# Mutating a minibinder against a phosphoserine phosphatase

The starting design is a 65-residue minibinder that lays two helices against a phosphoserine phosphatase from Microbacteriaceae. All structures here are predicted, and every verdict on binding is computed from them rather than measured.

Target sequence: MSGAHTPLLVVLDVDSTLSNEEGIDELACAAGPDVAEQVAAITRRAMAGEMDFATSLEQRIAVLKGLPSSVIEDAKRRVTATAGARELVDAVHQAGGIVCAVSGGFHELVDDLLSSLGVDHWRANRLEVSSGVLTGSLQGELIDALAKARWLQHWAQQWGAARTVAIGDGANDLDMMAAADVSIGFVPKLLVRQHATHCIDTRDVSHAIELLGLERA

Starting binder: SESPQEKYNRILREFIASQRFLLGVKEKAGAGTSSPEDKAEIEAQHKVAALDSLKKFQRRFAAIR

The predicted pose of the binder on its target:
């Protein structure tokens, strides 16, 4: 076992938690109204329980096949940090903790944001691009609910975390929340609300500072 | 090391535990509201989560040699 130990590991979802946007929606909007409607139709079917997350994500990404990779840069410019995100990261670091993120969204959209917030490590999906064009496929591992829980457990073991916290909003965060010592629902979906240890009901994630017993930096 | 049968039995227990967990989450969420619209949303969200779990475990079962 390494000699590195942390008193606190906080793992957050990104889309709609550390960022205000859903990356797949921003990509679809950048591509234009016809693509946006096709993606929205698939999303509606998934929300109605007609398909699982992985199938839904793959179908939505497939709609993007053939688009110029410039839609990635357009979408990236529209991704913004959630209120209180920097304050939360700073408070965790002041306590000697580590902040990590897991996302069903995309590295291409969130890497710069997460780096600027001071997030220590993160994992998201990757868009496959060939000859400047989206292929309609993901590159590498699909980040689903199981993957989020596995990354939390991996980081907890890697740094000997004394306390683990998971922050998210949806059903794809439930496995990660169950694996953590404390869970916080951030404006959570109805299914998730009663499972979380705490809930934040406004879009200011710095409320987690008080819930975790941390001091503001 | 773990035999193929031992792997199967362990994965099956984990799958059952996952389905029980998700059902409990749904039941608790449903108890928190009387709104028919909210209950329908909870049901749809649970269905997606249960399908996710099933597909995860199907892949694990397929990987047993």
């Amino acid at each position: 076992m390494s000699g590195a130990h942390t008193p606190l590991l906080v793992v957050l979802d990104v889309d709609s938690t550390l960022s205000n946007e859903e990356g797949i929606d921003e990509l679809a909007c950048a591509a234009g109204p016809d693509v946006a409607e096709q993606v929205a139709a698939i999303t509606r079917r998934a929300m109605a329980g007609e398909m699982d997350f992985a199938t839904s994500l793959e179908q939505r990404i497939a709609v993007l096949k053939g688009l110029p990779s410039s839609v990635i840069e357009d979408a990236k410019r529209r991704v913004t940090a959630t209120a209180g995100a920097r304050e939360l990261v700073d408070a965790v670091h002041q306590a000697g903790g580590i902040v990590c993120a897991v996302s069903g969204g995309f590295h291409e959209l969130v890497d710069d944001l997460l780096s600027s917030l001071g997030v220590d490590h993160w994992r998201a999906n990757r868009l496959e691009v060939s000859s400047g064009v989206l292929t309609g496929s993901l590159q590498g591992e699909l980040i689903d609910a199981l993957a989020k829980a596995r990354w939390l457990q991996h980081w907890a073991q890697q740094w000997g975390a004394a306390r683990t916290v998971a922050i998210g909003d949806g059903a794809n965060d439930l496995d990660m929340m169950a694996a953590a010592d404390v869970s916080i629902g951030f404006v959570p979906k109805l299914l998730v609300r009663q499972h979380a240890t705490h809930c934040i009901d406004t879009r200011d994630v710095s409320h987690a500072i008080e819930l975790l017993g941390l001091e503001r930096a | 090391s773990e035999s193929p049968q031992e792997k199967y039995n362990r994965i099956l227990r984990e799958f059952i535990a996952s389905q029980r967990f998700l059902l409990g989450v749904k039941e608790k969420a449903g108890a928190g509201t009387s709104s028919p619209e909210d209950k329908a949303e909870i049901e749809a969200q649970h269905k997606v989560a249960a399908l996710d779990s099933l597909k995860k475990f199907q892949r694990r079962f397929a990987a047993i040699r």

On the binder's first helix, Phe21, Val25 and Ala29 cover a patch formed by target Leu174, Ala178, Leu191 and His195. The second helix runs from target Leu190 and Leu191 past the loop around target Gly49 and Asp52, reaching as far as target Leu146. Each candidate below is made from the best design so far, called the parent, and compared with it.

1. Following Ala29 to Asn, how does the binder compare with its parent? Result: It is predicted to bind far worse. Binder Ala29 rests against target Leu191, whereas the Asn candidate cannot be placed on the target with confidence. A larger, polar side chain probably fits poorly beside that leucine, and Ala29 stays.

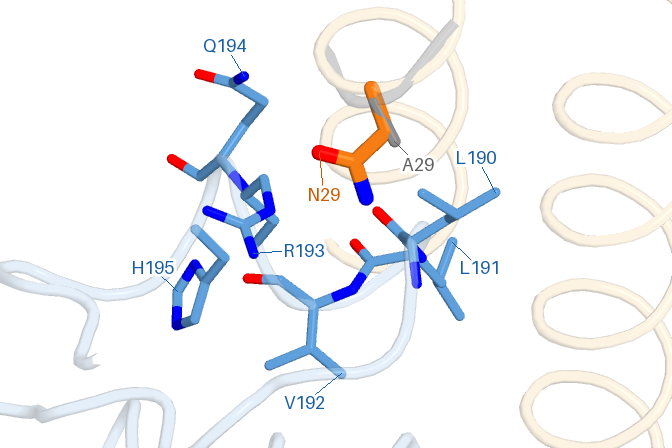
Ala29 to Asn, laid onto the parent's pose, with the old side chain in gray, the new one in orange and target residues Leu190 through His195 in blue. Each close-up shows one of several predicted models, with close polar atoms joined by dashes; the discussion ignores those that don't recur across predictions.

2. What is the effect of Lys55 to Gly? Result: Favourable, as predicted binding improves. Binder Lys55, on the second helix, forms a salt bridge with target Asp52 and a hydrogen bond with target Thr55. Glycine gives up both and only grazes the aspartate, while binder Leu51 gains contact with target Met51. Removing the long side chain may let the helix settle better against this loop. The candidate becomes the parent.

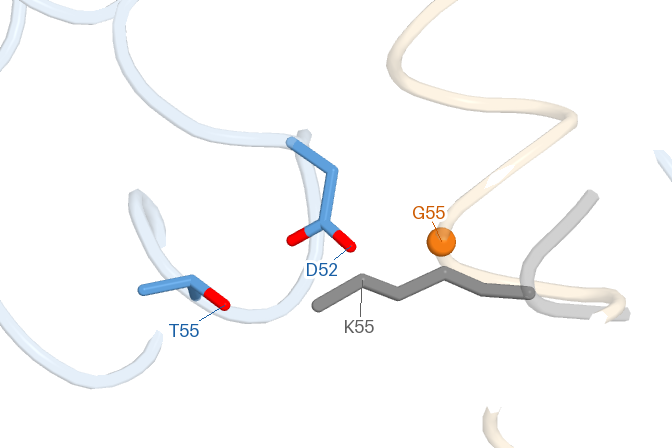
Lys55 to Gly, with target Asp52 and Thr55.

3. Is binding better after Gly32 to Ala, or not? Result: Better, yes, in the prediction. On the first helix, binder Gly32 hardly reaches target Gln194, but alanine's methyl group sits against it. Alanine also favours a helix more than glycine does, so both packing and helix stability may contribute. Ala32 is carried forward.

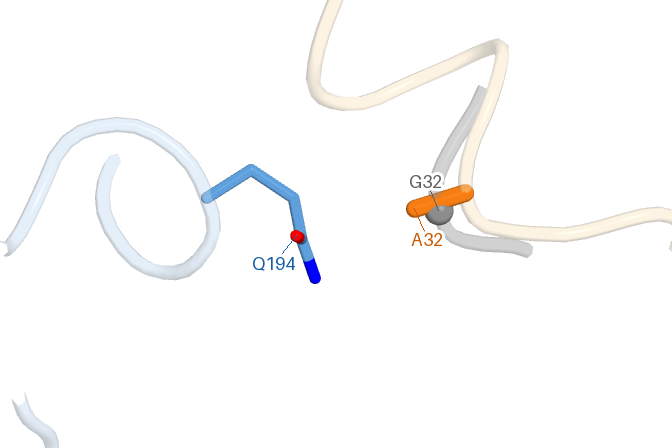
Gly32 to Ala, beside target Gln194.

4. How is binding affected by Val25 to Thr? Result: Negatively, with a large predicted loss. Binder Val25 touches target Leu174, Leu191 and His195, and threonine keeps the leucines but loses the histidine. The two side chains have nearly the same shape, so the likely cost is putting a hydroxyl in place of a methyl within a hydrophobic patch. Val25 stays.

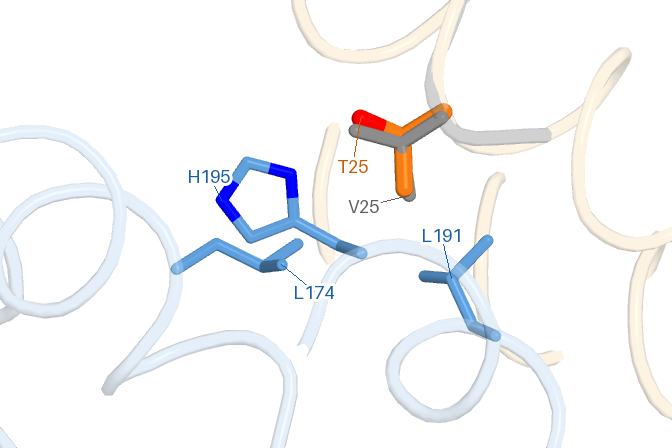
Val25 to Thr, among target Leu174, Leu191 and His195.

5. Does His46 to Tyr weaken binding? Result: No, predicted binding looks unaffected. Either ring at this second-helix position only brushes target Leu191, which suggests that the site contributes little to the interface. The parent keeps His46.

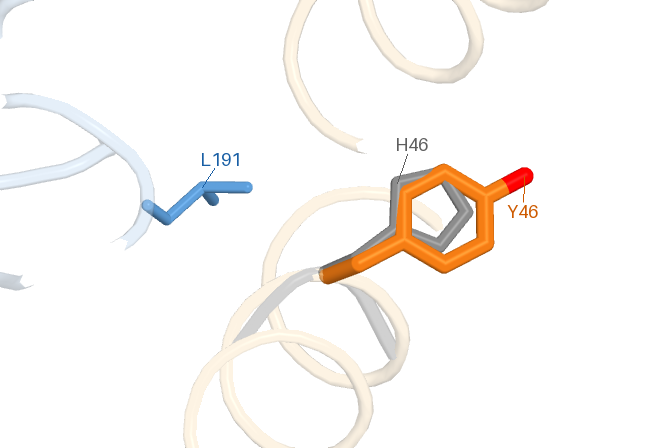
His46 to Tyr, with target Leu191.

6. With Ala29 changed to Ser, how does the candidate compare with the parent? Result: Its modelled binding is far worse. Serine keeps the contact with target Leu191 and even adds a hydrogen bond to that residue's backbone, so the contacts alone do not explain the drop. Burying a hydroxyl in a snug, nonpolar spot may cost more than the bond repays. The mutation is dropped.

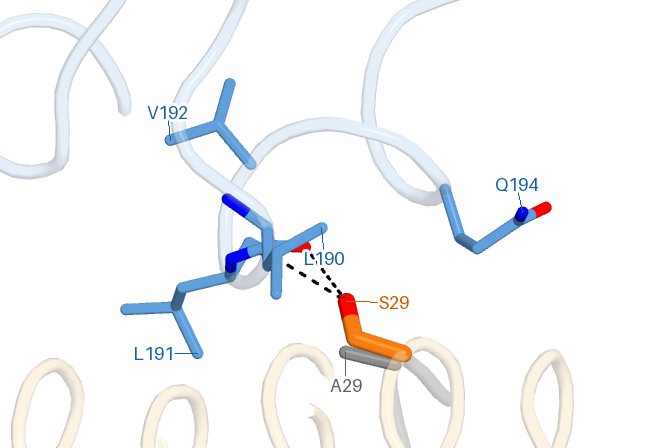
Ala29 to Ser, with target Leu190, Leu191, Val192 and Gln194.

7. What is the effect of changing the binder's Asp52 to His? Result: Unfavourable, as predicted binding suffers. This second-helix aspartate lies against the target's own Asp52 and Phe53, and hydrogen bonds to the backbone of that phenylalanine. Histidine touches both residues but loses the bond, which seems to matter more than any relief from having two acids close together. The binder keeps its aspartate.

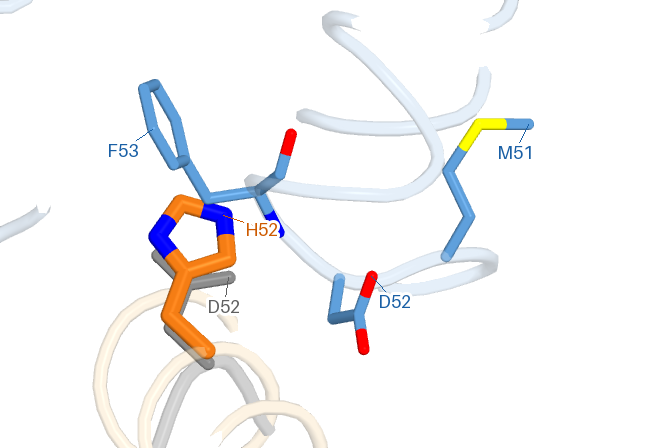
Binder Asp52 to His, with target Met51, Asp52 and Phe53.

8. Is binding better after Lys56 to Ile? Result: Yes, it is predicted to be better. In the parent, Lys56 on the second helix contacts target Asp144. Isoleucine holds that contact and adds target Leu146, while binder Asp52 stops touching target Asp52. The gain plausibly comes from pairing a hydrophobic side chain with the leucine, perhaps helped by less contact between like charges. Ile56 joins the parent.

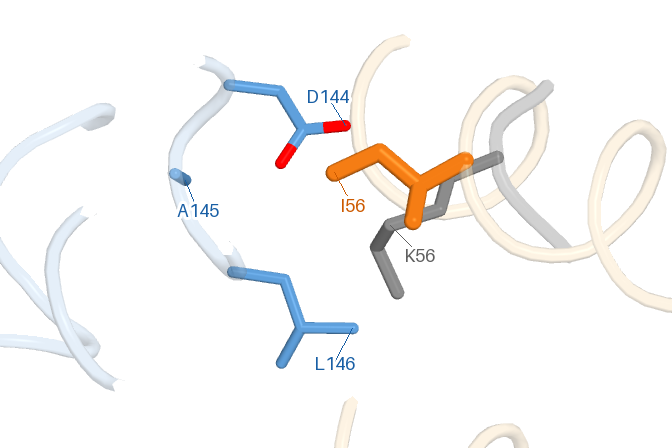
Lys56 to Ile, with target Asp144, Ala145 and Leu146.

9. How is binding affected by Lys47 to Ala? Result: It isn't, really, according to the prediction. Binder Lys47, on the second helix, only skims target Ala48 and Gly49, and alanine makes no lasting contact. There is apparently little to lose here, and the parent is unchanged.

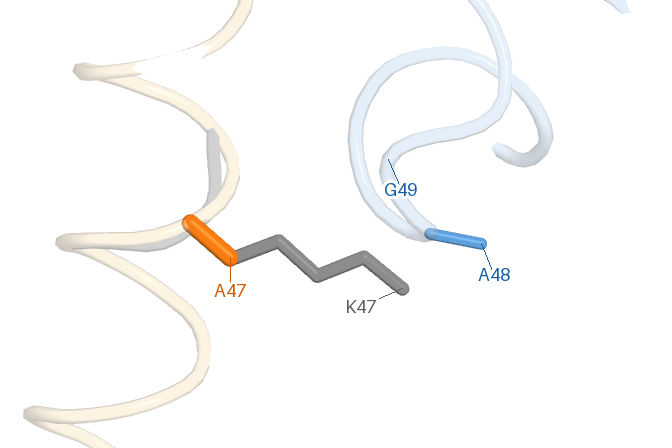
Lys47 to Ala, with target Ala48 and Gly49.

10. Does Ala29 to Ile weaken binding? Result: Yes, predicted binding falls sharply. Isoleucine still meets target Leu191 and also reaches target Gln194, but more contact need not mean a better fit. Since Asn, Ser and the hydrophobic Ile all fare badly, the simplest reading is that this spot has room for little more than a methyl group. Ala29 is retained.

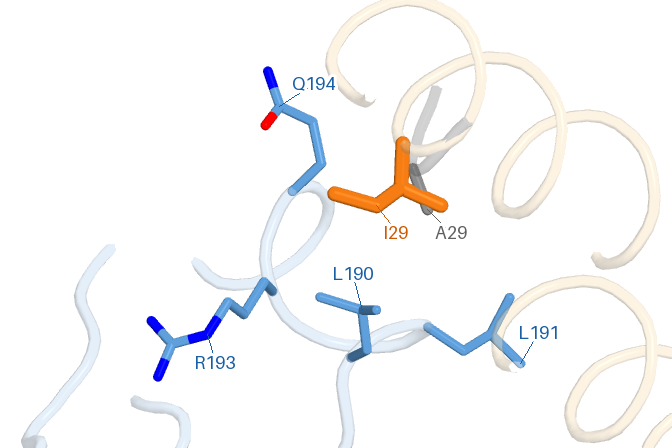
Ala29 to Ile, with target Leu190, Leu191, Arg193 and Gln194.

11. Following Arg60 to Ser, how does the binder compare with its parent? Result: It is expected to bind comparably. Binder Arg60, late in the second helix, leans on target Leu146, while serine has no consistent contact with the target. That peripheral contact appears dispensable, but with nothing gained, the parent keeps Arg60.

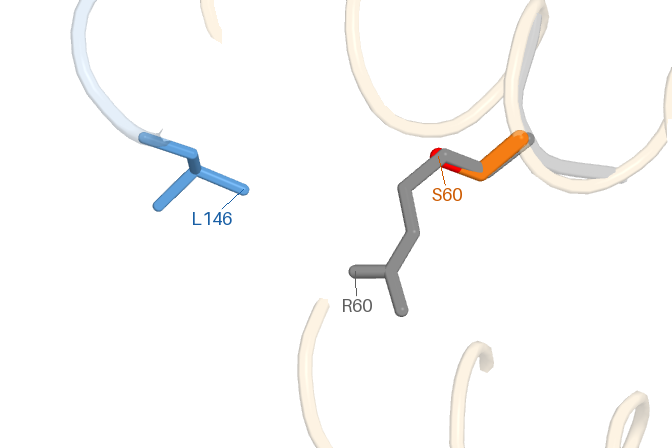
Arg60 to Ser, with target Leu146.

12. What effect does Gln45 to Arg have? Result: Strongly unfavourable for predicted binding. Binder Gln45, on the second helix, lies against target Leu191 and hydrogen bonds to its backbone. With arginine, no reliable bound arrangement emerges, so there are no new contacts to read. Its charge and length may be hard to accommodate beside the target's leucines. Gln45 stays.

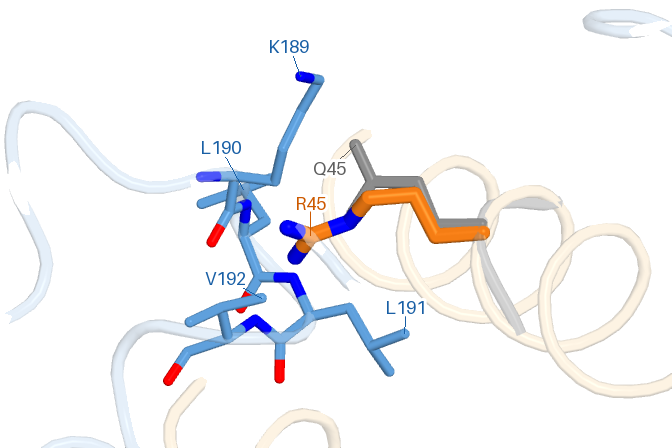
Gln45 to Arg, laid onto the parent's pose, with target Lys189 through Val192.

13. Is binding better after Gln45 to Met, or not? Result: Not better, as computed binding is about the same. Methionine loses the hydrogen bond but spreads across target Lys189, Leu190 and Leu191. Elsewhere, binder Arg60 comes near the similarly charged target Arg150. Broader packing may offset these costs, and the hydrogen bond looks replaceable. The mutation is not carried forward.

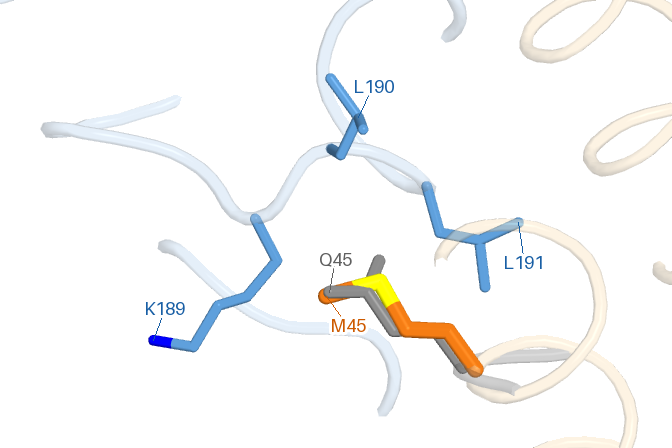
Gln45 to Met, with target Lys189, Leu190 and Leu191.

14. How is binding affected by Asp38 to Ile? Result: Hardly at all, in the model. Both side chains touch target Leu190 from near the start of the second helix. The position may be exposed enough to water that a hydrophobic residue offers no advantage. Asp38 remains.

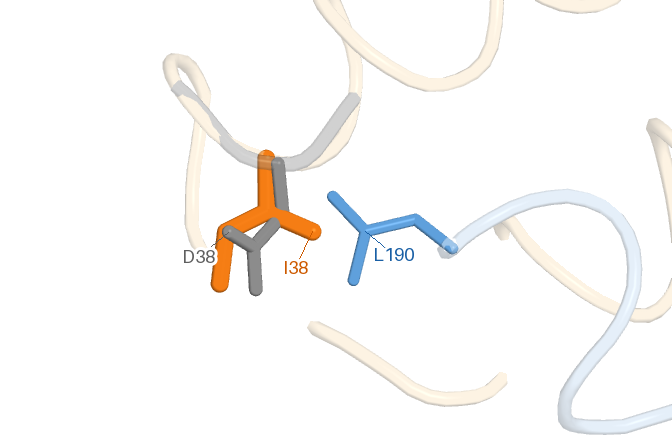
Asp38 to Ile, beside target Leu190.

15. Does Ile42 to Gln weaken binding? Result: Yes, the predicted loss is large. Binder Ile42, on the second helix, presses against target Leu190, and the glutamine candidate has no trustworthy placement on the target. A polar amide probably cannot stand in for this hydrophobic contact, and Ile42 is kept.

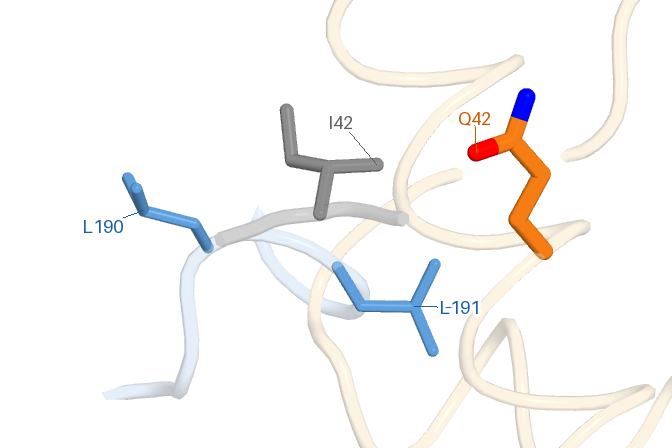
Ile42 to Gln, laid onto the parent's pose, with target Leu190 and Leu191.

The best design overall is candidate 8, which combines Lys55 to Gly, Gly32 to Ala and Lys56 to Ile. It is predicted to bind far better than the start, and its interface is modelled with confidence. In it, binder Arg59 makes a salt bridge to target Asp52 and a hydrogen bond to target Thr55, the same partners that binder Lys55 has in the starting design.

Final binder: SESPQEKYNRILREFIASQRFLLGVKEKAGAATSSPEDKAEIEAQHKVAALDSLGIFQRRFAAIR

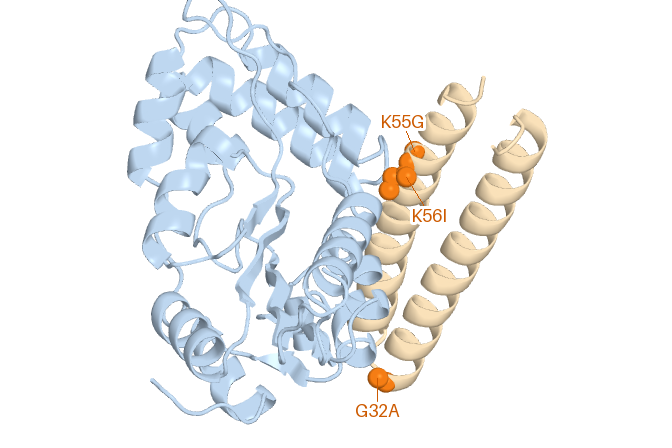
The final complex, with the target in pale blue, the binder in pale orange and the side chains that differ from the start as orange spheres.

The predictions favour a binder that fits closely over target Leu174, Leu190 and Leu191. Binder Phe21, Val25, Ala29 and Ile42 supply that nonpolar surface, although Phe21 is untested by mutation. Nearby, binder position 45 accepts an uncharged Gln or Met, and position 32 does better with Ala than Gly. Farther along the binder, the preferences are Asp at 52 to bond with the backbone of target Phe53, Gly over Lys at 55, and a hydrophobic Ile at 56 against target Leu146.

The changes to avoid, by these predictions, are polar side chains at binder positions 25 and 42, anything larger than alanine at 29, Arg at 45 and His at 52. Binder positions 38, 46, 47 and 60 each tolerate the one substitution tried. Around the target's leucines, the predictions reward matching size and polarity more than adding a contact or a hydrogen bond.